The binder covered a patch on a Trm112 family protein from Thermofilaceae, made up of a short helix near the target's N-terminus and the loops around it. Aliphatic, aromatic and proline side chains shared this surface with a few charged ones.

Target sequence: MRYYALDVLACPYCHAFPLKLVVLEERRGPMKYPWPSKPFCDYVCAFRGVEVAKCESCECEECFSREVVSGVLVCPKCGRWFAVVEGVPQLLPDEARDFDAERALLSRFREKLERLDPEVARRVFEDSHARETR

Starting minibinder, 75 residues: QKKLKTFYIENLSESDFKEEEDEELSEELVERIMKKLGLSESQRPSLIRFLKKAYLVIKDTKPDNLVFRLEVEVN

Folding the sequences together gives this model.
Amino acid sequence: MRYYALDVLACPYCHAFPLKLVVLEERRGPMKYPWPSKPFCDYVCAFRGVEVAKCESCECEECFSREVVSGVLVCPKCGRWFAVVEGVPQLLPDEARDFDAERALLSRFREKLERLDPEVARRVFEDSHARETR
Amino acid sequence: QKKLKTFYIENLSESDFKEEEDEELSEELVERIMKKLGLSESQRPSLIRFLKKAYLVIKDTKPDNLVFRLEVEVN
């Protein structure tokens, strides 16, 4: 998953925007889009963790060279979480998700997730499912 | 302060972009979405920036139920 995905994706359940991203594994990938010196994003710079209006360059050249391999997306409104599995965000309806498989993948990063965001770690590992009671 | 309107788009797929090079969008796609959403010509640049990002996301992730968010200025 590329960081600029966060500038156009909403929660599949409640349409909240932007989604929160916790990066657990990143790699240097091929340059996806030649940056012409303007911010690529319009609203959120997920790479810098700020609104686009608050970053001068957003470092888009560096952003385009990076790829999120493993991570967690979190809806700021309903609290649902969605794993990023092998670069693919699991932004799916609950009935199409394998929560146990997603947790098993994320468990390899449990200590890192607990350090970066203890509340998200609790939702992933200690709650039964993201939003079973809605 | 400018007034904004938000659209949530759930039906974009790889087939909507099948003739696209990376950064080049077909005029037919742009016109179809302009008409579907009732956008004015002043909103076309915002749509084009959005579609470029949406194309790259769709190409990388094979979306099943992605909800895209488009925000435009209201004139």

Every structure and effect described here was computed, and none was confirmed by experiment. Each trial applied three changes together to the current lead, initially the starting design, so no outcome could be assigned to one change alone.

## Trial 1

The binder received valine in place of Tyr8, phenylalanine in place of Arg49 and methionine in place of Phe50. In the first strand, Tyr8 had touched target Ala10 and His15. In the second helix, Arg49 had bonded to target Asp42 and nearby backbone, while Phe50 met target Val8.

Predicted binding diminished. Phe49 rested against target Trp35 and Asp42, Val8 kept only target His15, and Met50 grazed target Val8. The lost salt bridge and thinner packing probably both contributed.

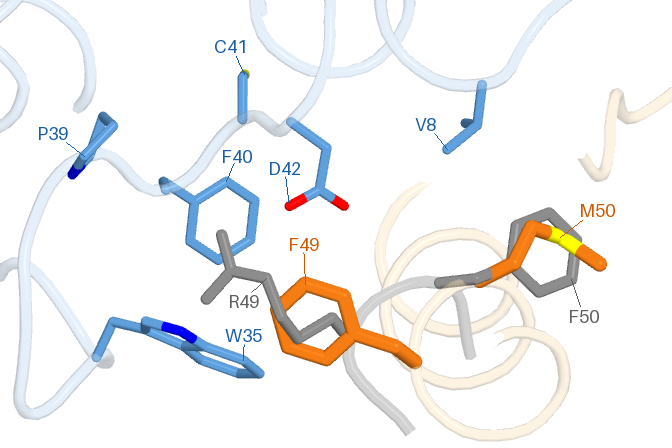
Phenylalanine in place of Arg49 and methionine in place of Phe50 near target Val8, Trp35 and Asp42, with old side chains gray, new ones orange and target residues blue. The close-ups each come from a single predicted structure, whose polar contacts are dashed; only those that persist from model to model count as bonds in the text.

## Trial 2

This trial put glutamate in place of Arg49, valine in place of Leu56 and phenylalanine in place of Leu66. Arg49 had paired with target Asp42, helical Leu56 had touched target Tyr4 and Phe40, and loop residue Leu66 had met target Leu9 and Leu91.

The set was predicted to diminish binding. Both hydrophobic replacements kept their partners, and Phe66 added target Pro89. Glu49, however, only brushed target Trp35, its negative charge presumably ill suited to target Asp42.

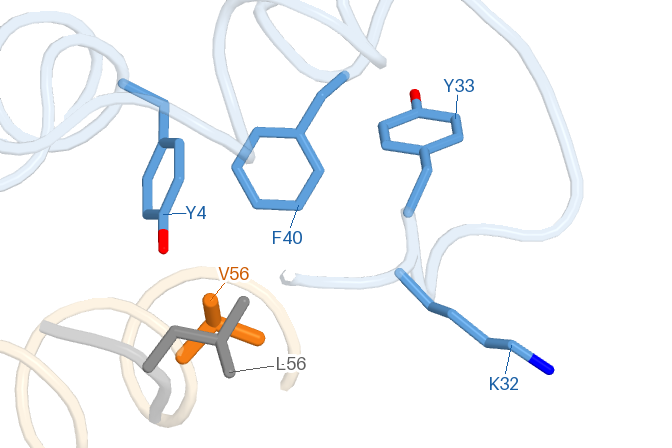
Valine in place of Leu56, beside target Tyr4 and Phe40.

## Trial 3

Histidine went in place of Lys52, phenylalanine in place of Asp64 and aspartate in place of Glu71. Helical Lys52 had lacked a consistent partner, loop residue Asp64 had touched target Leu92, and Glu71, in the second strand, had met target Tyr43 through packing and a backbone hydrogen bond.

Modelled binding diminished. The contacts were unchanged and offered no explanation.

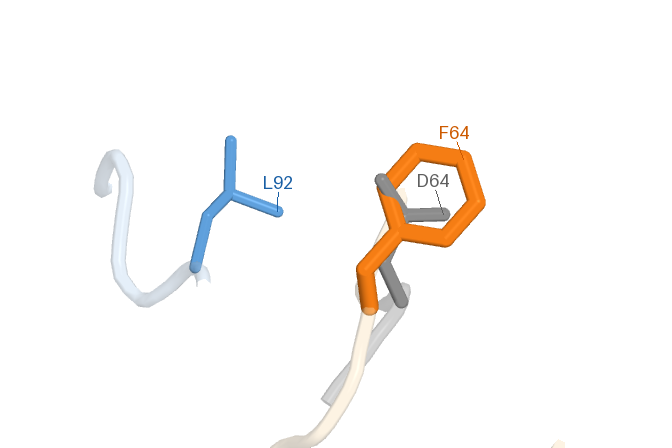
Phenylalanine in place of Asp64, beside target Leu92.

## Trial 4

The second helix received asparagine in place of Arg49, glutamine in place of Lys53 and tryptophan in place of Asp60. Both basic residues had formed salt bridges with target Asp42, and Lys53 also with target Asp7. Asp60 had skimmed target Arg2 and Tyr4.

These changes were predicted to diminish binding. Asn49 hydrogen-bonded to target Asp42, Gln53 bonded to the backbone of target Phe40, and Trp60 found target Lys32. Neutral amides seemed poor substitutes for positive charges facing an acidic patch.

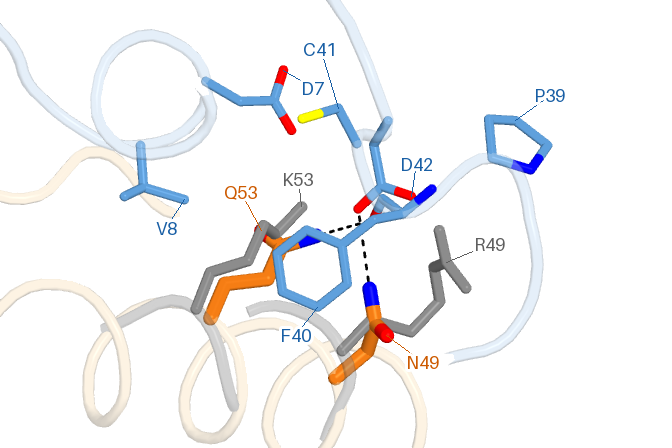
Glutamine in place of Lys53 and asparagine in place of Arg49, near target Asp7, Phe40 and Asp42.

## Trial 5

Next came threonine in place of Tyr8, arginine in place of Glu23 and arginine in place of Lys53. Tyr8 had covered target Ala10 and His15, loop residue Glu23 had grazed target Pro34, and Lys53 had bridged target Asp7 and Asp42.

The prediction was for diminished binding. Arg53 preserved the salt bridges, Arg23 had no lasting contact, and binder Val67 gained target His15. Thr8 lost target Ala10, suggesting that a short side chain could not cover what the ring had.

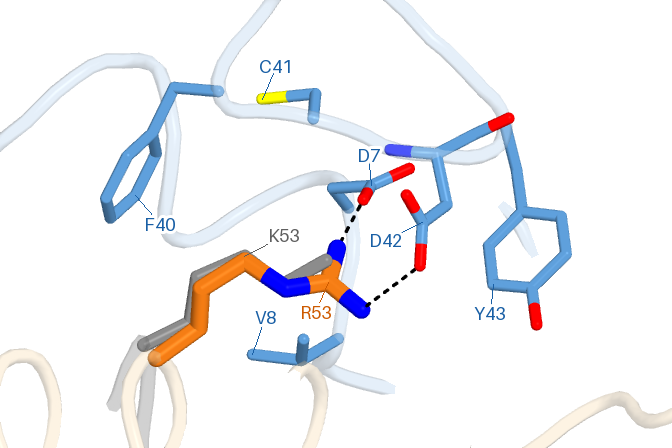
Arginine in place of Lys53, near target Asp7, Val8 and Asp42.

## Trial 6

The changes were phenylalanine in place of Tyr8, leucine in place of Phe50 and phenylalanine in place of Leu70. Tyr8 had lain against target Ala10 and His15, and Phe50 against target Val8. Leu70, in the second strand, had no regular partner.

Together they were predicted to boost binding, and this design became the current lead. Phe8 and Leu50 kept the old contacts, while Phe70 brushed target Tyr43. Binder Arg49 and Lys53 now both packed against target Trp35, and Arg49 against target Asp42, so the helix may have settled more snugly.

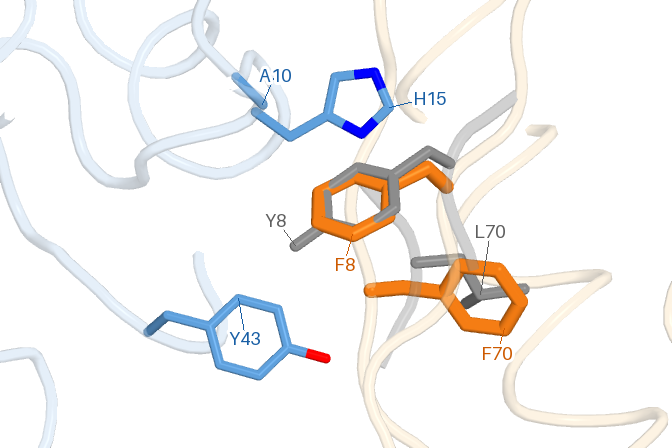
Phenylalanine in place of both Tyr8 and Leu70, with target Ala10, His15 and Tyr43.

## Trial 7

The binder's loops received proline in place of Lys2, glycine in place of Glu23 and serine in place of Pro63. The first two had made no consistent contact, and Pro63 had grazed target Pro89.

Computed binding was boosted, and all three changes were carried into the current lead. Pro2 and Gly23 remained without partners, Ser63 skimmed target Val88, and binder Asn65 lost target Pro93. These contacts did not account for the gain.

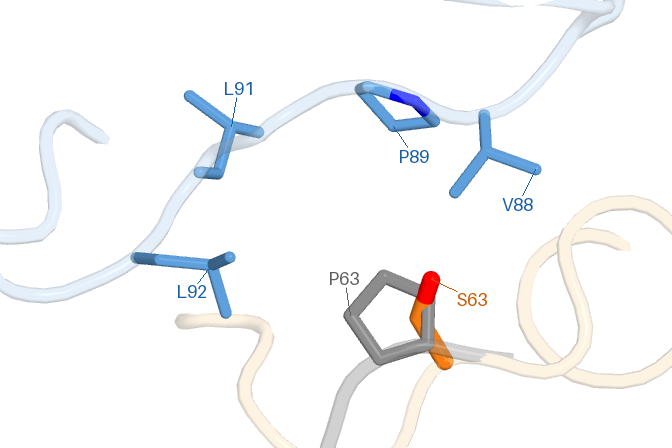
Serine in place of Pro63, near target Val88 and Pro89.

## Trial 8

Tyrosine went in place of Arg49, isoleucine in place of Lys53 and lysine in place of Leu66. The first two had supplied the salt bridges to the target's aspartates, and Leu66 had rested on target Leu9 and Leu91.

Predicted binding diminished sharply. Tyr49 and Ile53 still packed against target Trp35, and Tyr49 hydrogen-bonded to target backbone, but the salt bridges vanished and Lys66 lost target Leu91. Removing charge from an acidic site while adding it to a greasy one was a likely double mismatch.

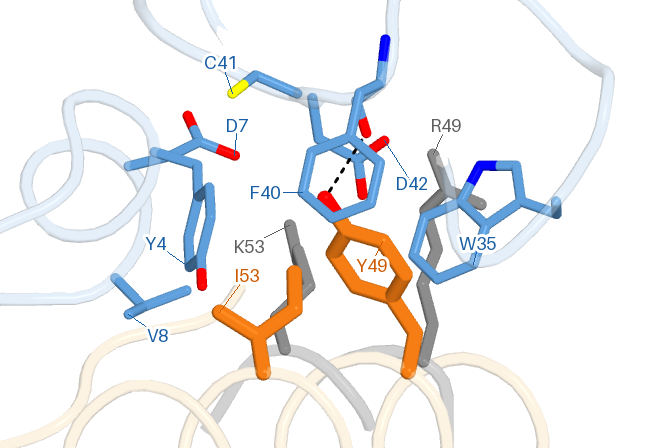
Isoleucine in place of Lys53 and tyrosine in place of Arg49, near target Asp7, Trp35 and Asp42.

## Trial 9

This trial put serine in place of Phe8, glutamine in place of Leu56 and histidine in place of Asp60. Phe8 had touched target Ala10 and His15, and Leu56 target Tyr4, Pro34 and Phe40. Asp60 had hydrogen-bonded to the backbone of target Arg2.

The combination was predicted to diminish binding. Ser8 hydrogen-bonded to target His15 but lost Ala10, Gln56 retained only target Tyr4, and His60 merely brushed that tyrosine. The new bond apparently could not offset the lost packing and backbone bond.

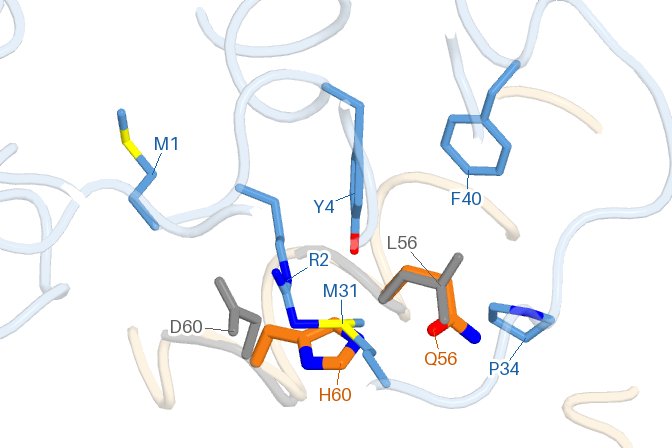
Glutamine in place of Leu56 and histidine in place of Asp60, near target Arg2, Tyr4 and Phe40.

## Trial 10

The binder received arginine in place of Lys53, isoleucine in place of Leu66 and valine in place of Phe70. Lys53 had combined salt bridges with packing against target Val8, Trp35 and Phe40. Leu66 had met target Leu9 and Leu91, and Phe70 had skimmed target Tyr43.

Binding diminished in the prediction. Arg53 kept the bridges but lost target Trp35, Ile66 scarcely reached target Leu9, and Val70 had no partner. Binder Val67 and Phe68 also lost packing, perhaps because isoleucine, branching closer to the backbone, fitted this segment poorly.

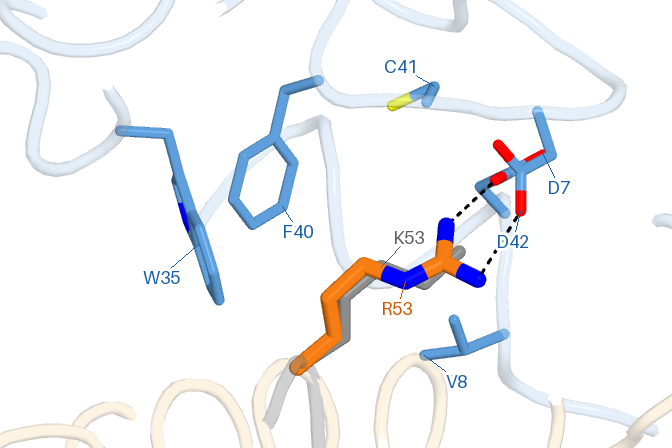
Arginine in place of Lys53, near target Asp7, Trp35 and Asp42.

## Trial 11

The changes were leucine in place of Arg49, aspartate in place of Val57 and tryptophan in place of Glu71. Arg49 had engaged target Trp35 and Asp42, helical Val57 target Tyr4 and Ala5, and Glu71 target Tyr43.

They were predicted to diminish binding greatly. The binder could not be placed reliably, so no new contacts could be read. Burying a carboxylate against the target's helix while removing a salt bridge was one possible cause.

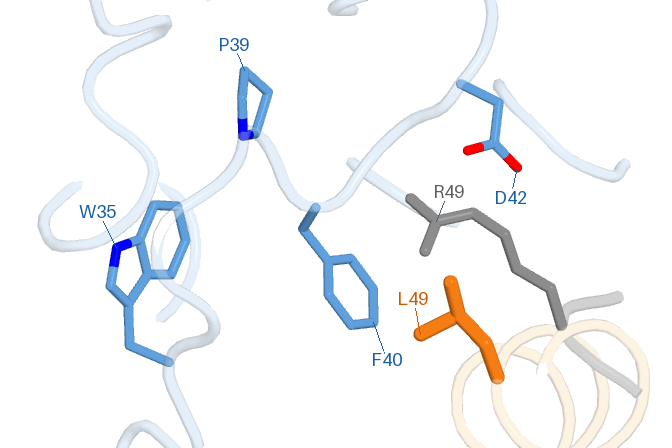
Leucine in place of Arg49, with target Trp35 and Asp42.

## Trial 12

Phenylalanine went in place of Leu50, and tyrosine in place of both Asp60 and Glu71. The old residues had contacted target Val8, Arg2 and Tyr43, respectively.

Modelled binding diminished markedly. Phe50 still met target Val8, Tyr60 traded its hydrogen bond for packing against target Met31, and Tyr71 only grazed target Asp42 and Tyr43. Despite new bonds from binder Arg49 and Ser63, the added rings may have been too bulky for the lead's fit.

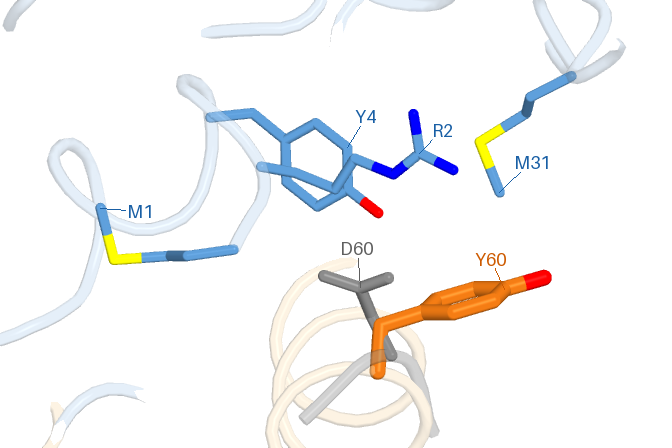
Tyrosine in place of Asp60, near target Arg2, Tyr4 and Met31.

## Trial 13

Next came asparagine in place of Asp60, glutamate in place of Arg69 and methionine in place of Phe70. Asp60 had bonded to target Arg2, and Phe70 had brushed target Tyr43. Strand residue Arg69 had paired backbone to backbone with target Val8 and leaned on target Phe17.

This set was predicted to diminish binding. Glu69 and Met70 kept their predecessors' contacts, Asn60 switched its bond to target Tyr4, and binder Leu56 lost target Pro34. That rearrangement, or the charge reversal, might have contributed.

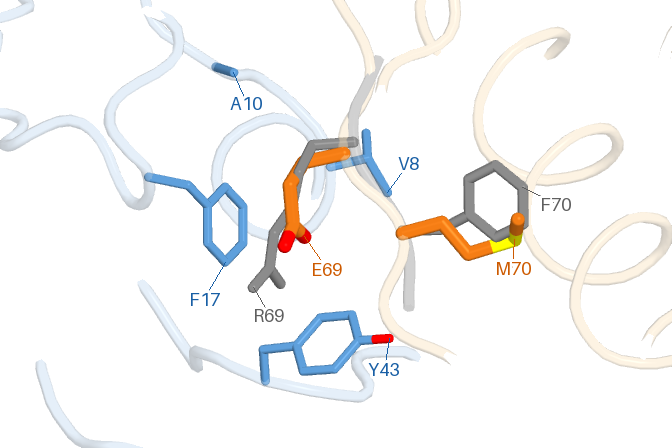
Glutamate in place of Arg69 and methionine in place of Phe70, near target Val8, Phe17 and Tyr43.

## Trial 14

This trial put valine in place of both Leu50 and Asp60, and lysine in place of Glu71. Their target partners had been Val8, Arg2 and Tyr43, respectively.

Expected binding diminished. Val50 and Lys71 preserved the old contacts, but Val60 only skimmed target Val88, and binder Leu56 left target Pro34 and Phe40. These losses probably outweighed gains elsewhere, including a hydrogen bond from binder Lys53.

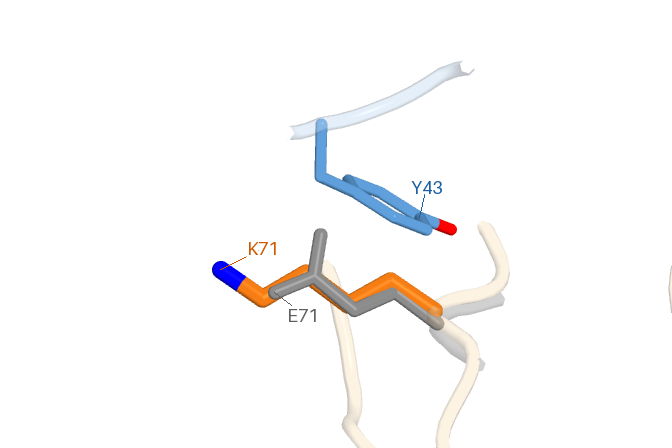
Lysine in place of Glu71, beside target Tyr43.

## Trial 15

The binder received leucine in place of Phe8, phenylalanine in place of Lys53 and valine in place of Thr61. Phe8 had covered target Ala10 and His15, Lys53 had bridged target Asp7 and Asp42, and helical Thr61 had touched target Pro89.

The changes were predicted to diminish binding. Val61 kept its contact, while Leu8 lost target Ala10. Phe53 packed among target Tyr4, Val8 and Phe40, but nonpolar contact seemingly could not replace the salt bridges.

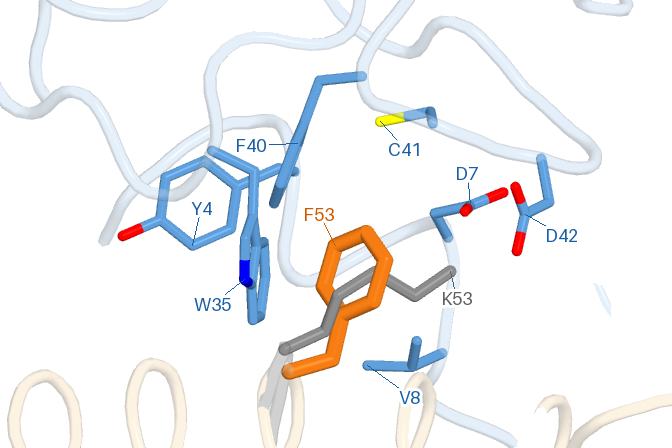
Phenylalanine in place of Lys53, near target Tyr4, Asp7, Phe40 and Asp42.

## Trial 16

Leucine went in place of both Arg49 and Glu71, and aspartate in place of Leu56. Arg49 had paired with target Asp42, Glu71 had met target Tyr43, and Leu56 had nestled among target Tyr4, Pro34 and Phe40.

Computed binding diminished steeply. Leu71 kept its contacts, Leu49 only brushed target Trp35, and Asp56 held just target Tyr4, adding a hydrogen bond to it. The missing salt bridge and a charge among nonpolar rings were the likely costs.

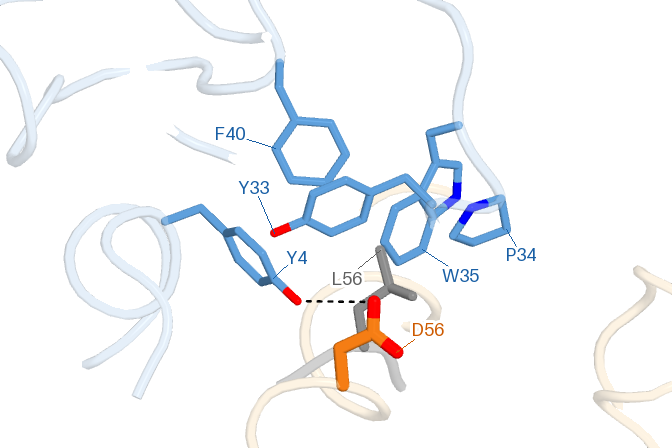
Aspartate in place of Leu56, near target Tyr4, Pro34 and Phe40.

## Trial 17

The strands received glycine in place of Phe8, histidine in place of Arg69 and methionine in place of Phe70. Phe8 had touched target Ala10 and His15, Arg69 target Val8 and Phe17, and Phe70, faintly, target Tyr43.

Binding was predicted to diminish substantially. The binder shifted: Gly8 had no partner, His69 grazed target Ala10 and His15, and Met70 reached target Leu9. The backbone bonds at binder positions 69 and 71 disappeared, suggesting that the second strand had slipped out of alignment.

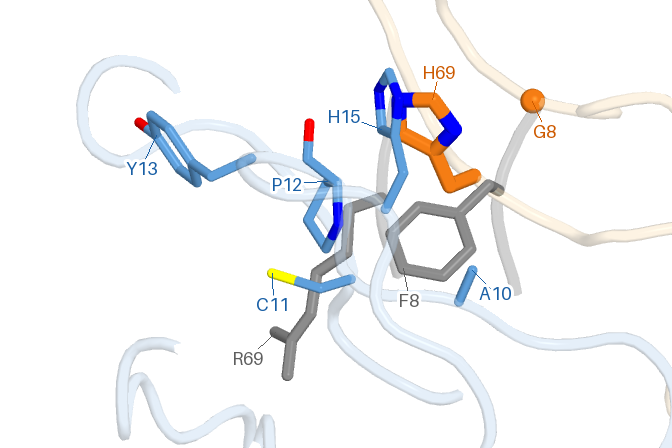
Histidine in place of Arg69 and glycine in place of Phe8 near target Ala10 and His15, with the old binder overlaid on the new pose.

## Trial 18

This trial put leucine in place of Val57, Asn65 and Arg69. Val57 had touched target Tyr4 and Ala5, loop residue Asn65 target Leu92, and Arg69 target Val8 and Phe17.

Predicted binding diminished severely. Leu57 added target Leu9 and a backbone bond to target Tyr4, but Leu65 lost contact. Leu69 moved to target Ala10 and His15, giving up its backbone bond to target Val8, which again pointed to disturbed strand pairing.

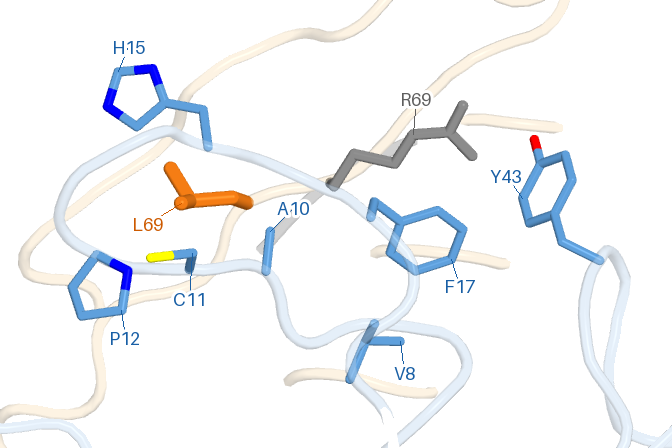
Leucine in place of Arg69, near target Val8, Ala10, His15 and Phe17.

## Trial 19

Methionine went in place of both Lys53 and Arg69, and aspartate in place of Ser63. Lys53 had bridged target Asp7 and Asp42, Arg69 had engaged target Val8 and Phe17, and Ser63 had skimmed target Val88.

The combination was predicted to diminish binding. Met69 kept its contacts and added target Tyr43, while Asp63 grazed target Pro89, Leu91 and Leu92. Met53 packed against target Tyr4, Val8 and Phe40, but its missing charge, along with contacts lost by binder Leu56 and Asp60, probably mattered more.

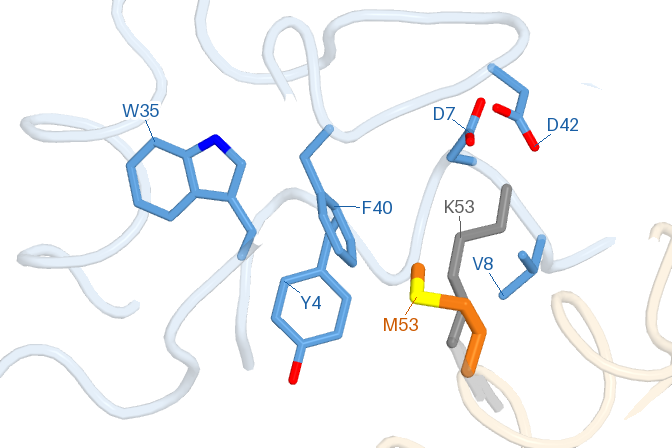
Methionine in place of Lys53, near target Asp7, Phe40 and Asp42.

## The resulting design

The best design came from trial 7 and carried Pro2, Phe8, Gly23, Leu50, Ser63 and Phe70. Together these changes were predicted to boost binding greatly over the start, and the interface was modelled with confidence.

Final sequence: QPKLKTFFIENLSESDFKEEEDGELSEELVERIMKKLGLSESQRPSLIRLLKKAYLVIKDTKSDNLVFRFEVEVN

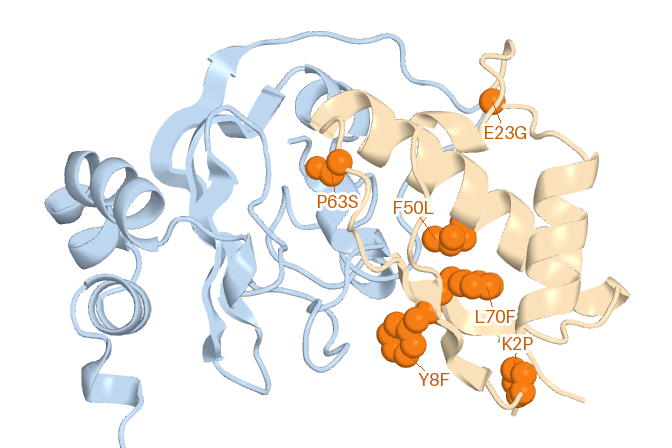
The whole final complex, with the target pale blue, the binder pale orange and side chains that differ from the start as orange spheres.

The predictions favored a binder helix offering both charge and nonpolar packing: Arg49 facing target Asp42, Lys53 between target Asp7 and Asp42, and both lying against target Trp35. Aliphatic residues completed that face, with Leu50 on target Val8, Leu56 among target Tyr4, Pro34 and Phe40, and Val57 on target Tyr4 and Ala5. Asp60 added a hydrogen bond to the backbone of target Arg2.

Beyond the helix, they favored an aromatic ring at binder position 8 over target Ala10 and His15, and leucine at position 66 against target Leu9 and Leu91. Binder Phe68, never varied, covered target Val8 and Leu9. Backbone hydrogen bonds joined binder positions 67, 69 and 71 to target Ala10, Val8 and Tyr43, and those at 69 and 71 survived several side-chain replacements.

As far as grouped changes could show, the predictions argued against removing the helix's positive charges, placing polar or charged side chains at binder positions 56, 57 or 66, giving up the ring at position 8, or pulling the second strand away from its hydrogen-bonding partners.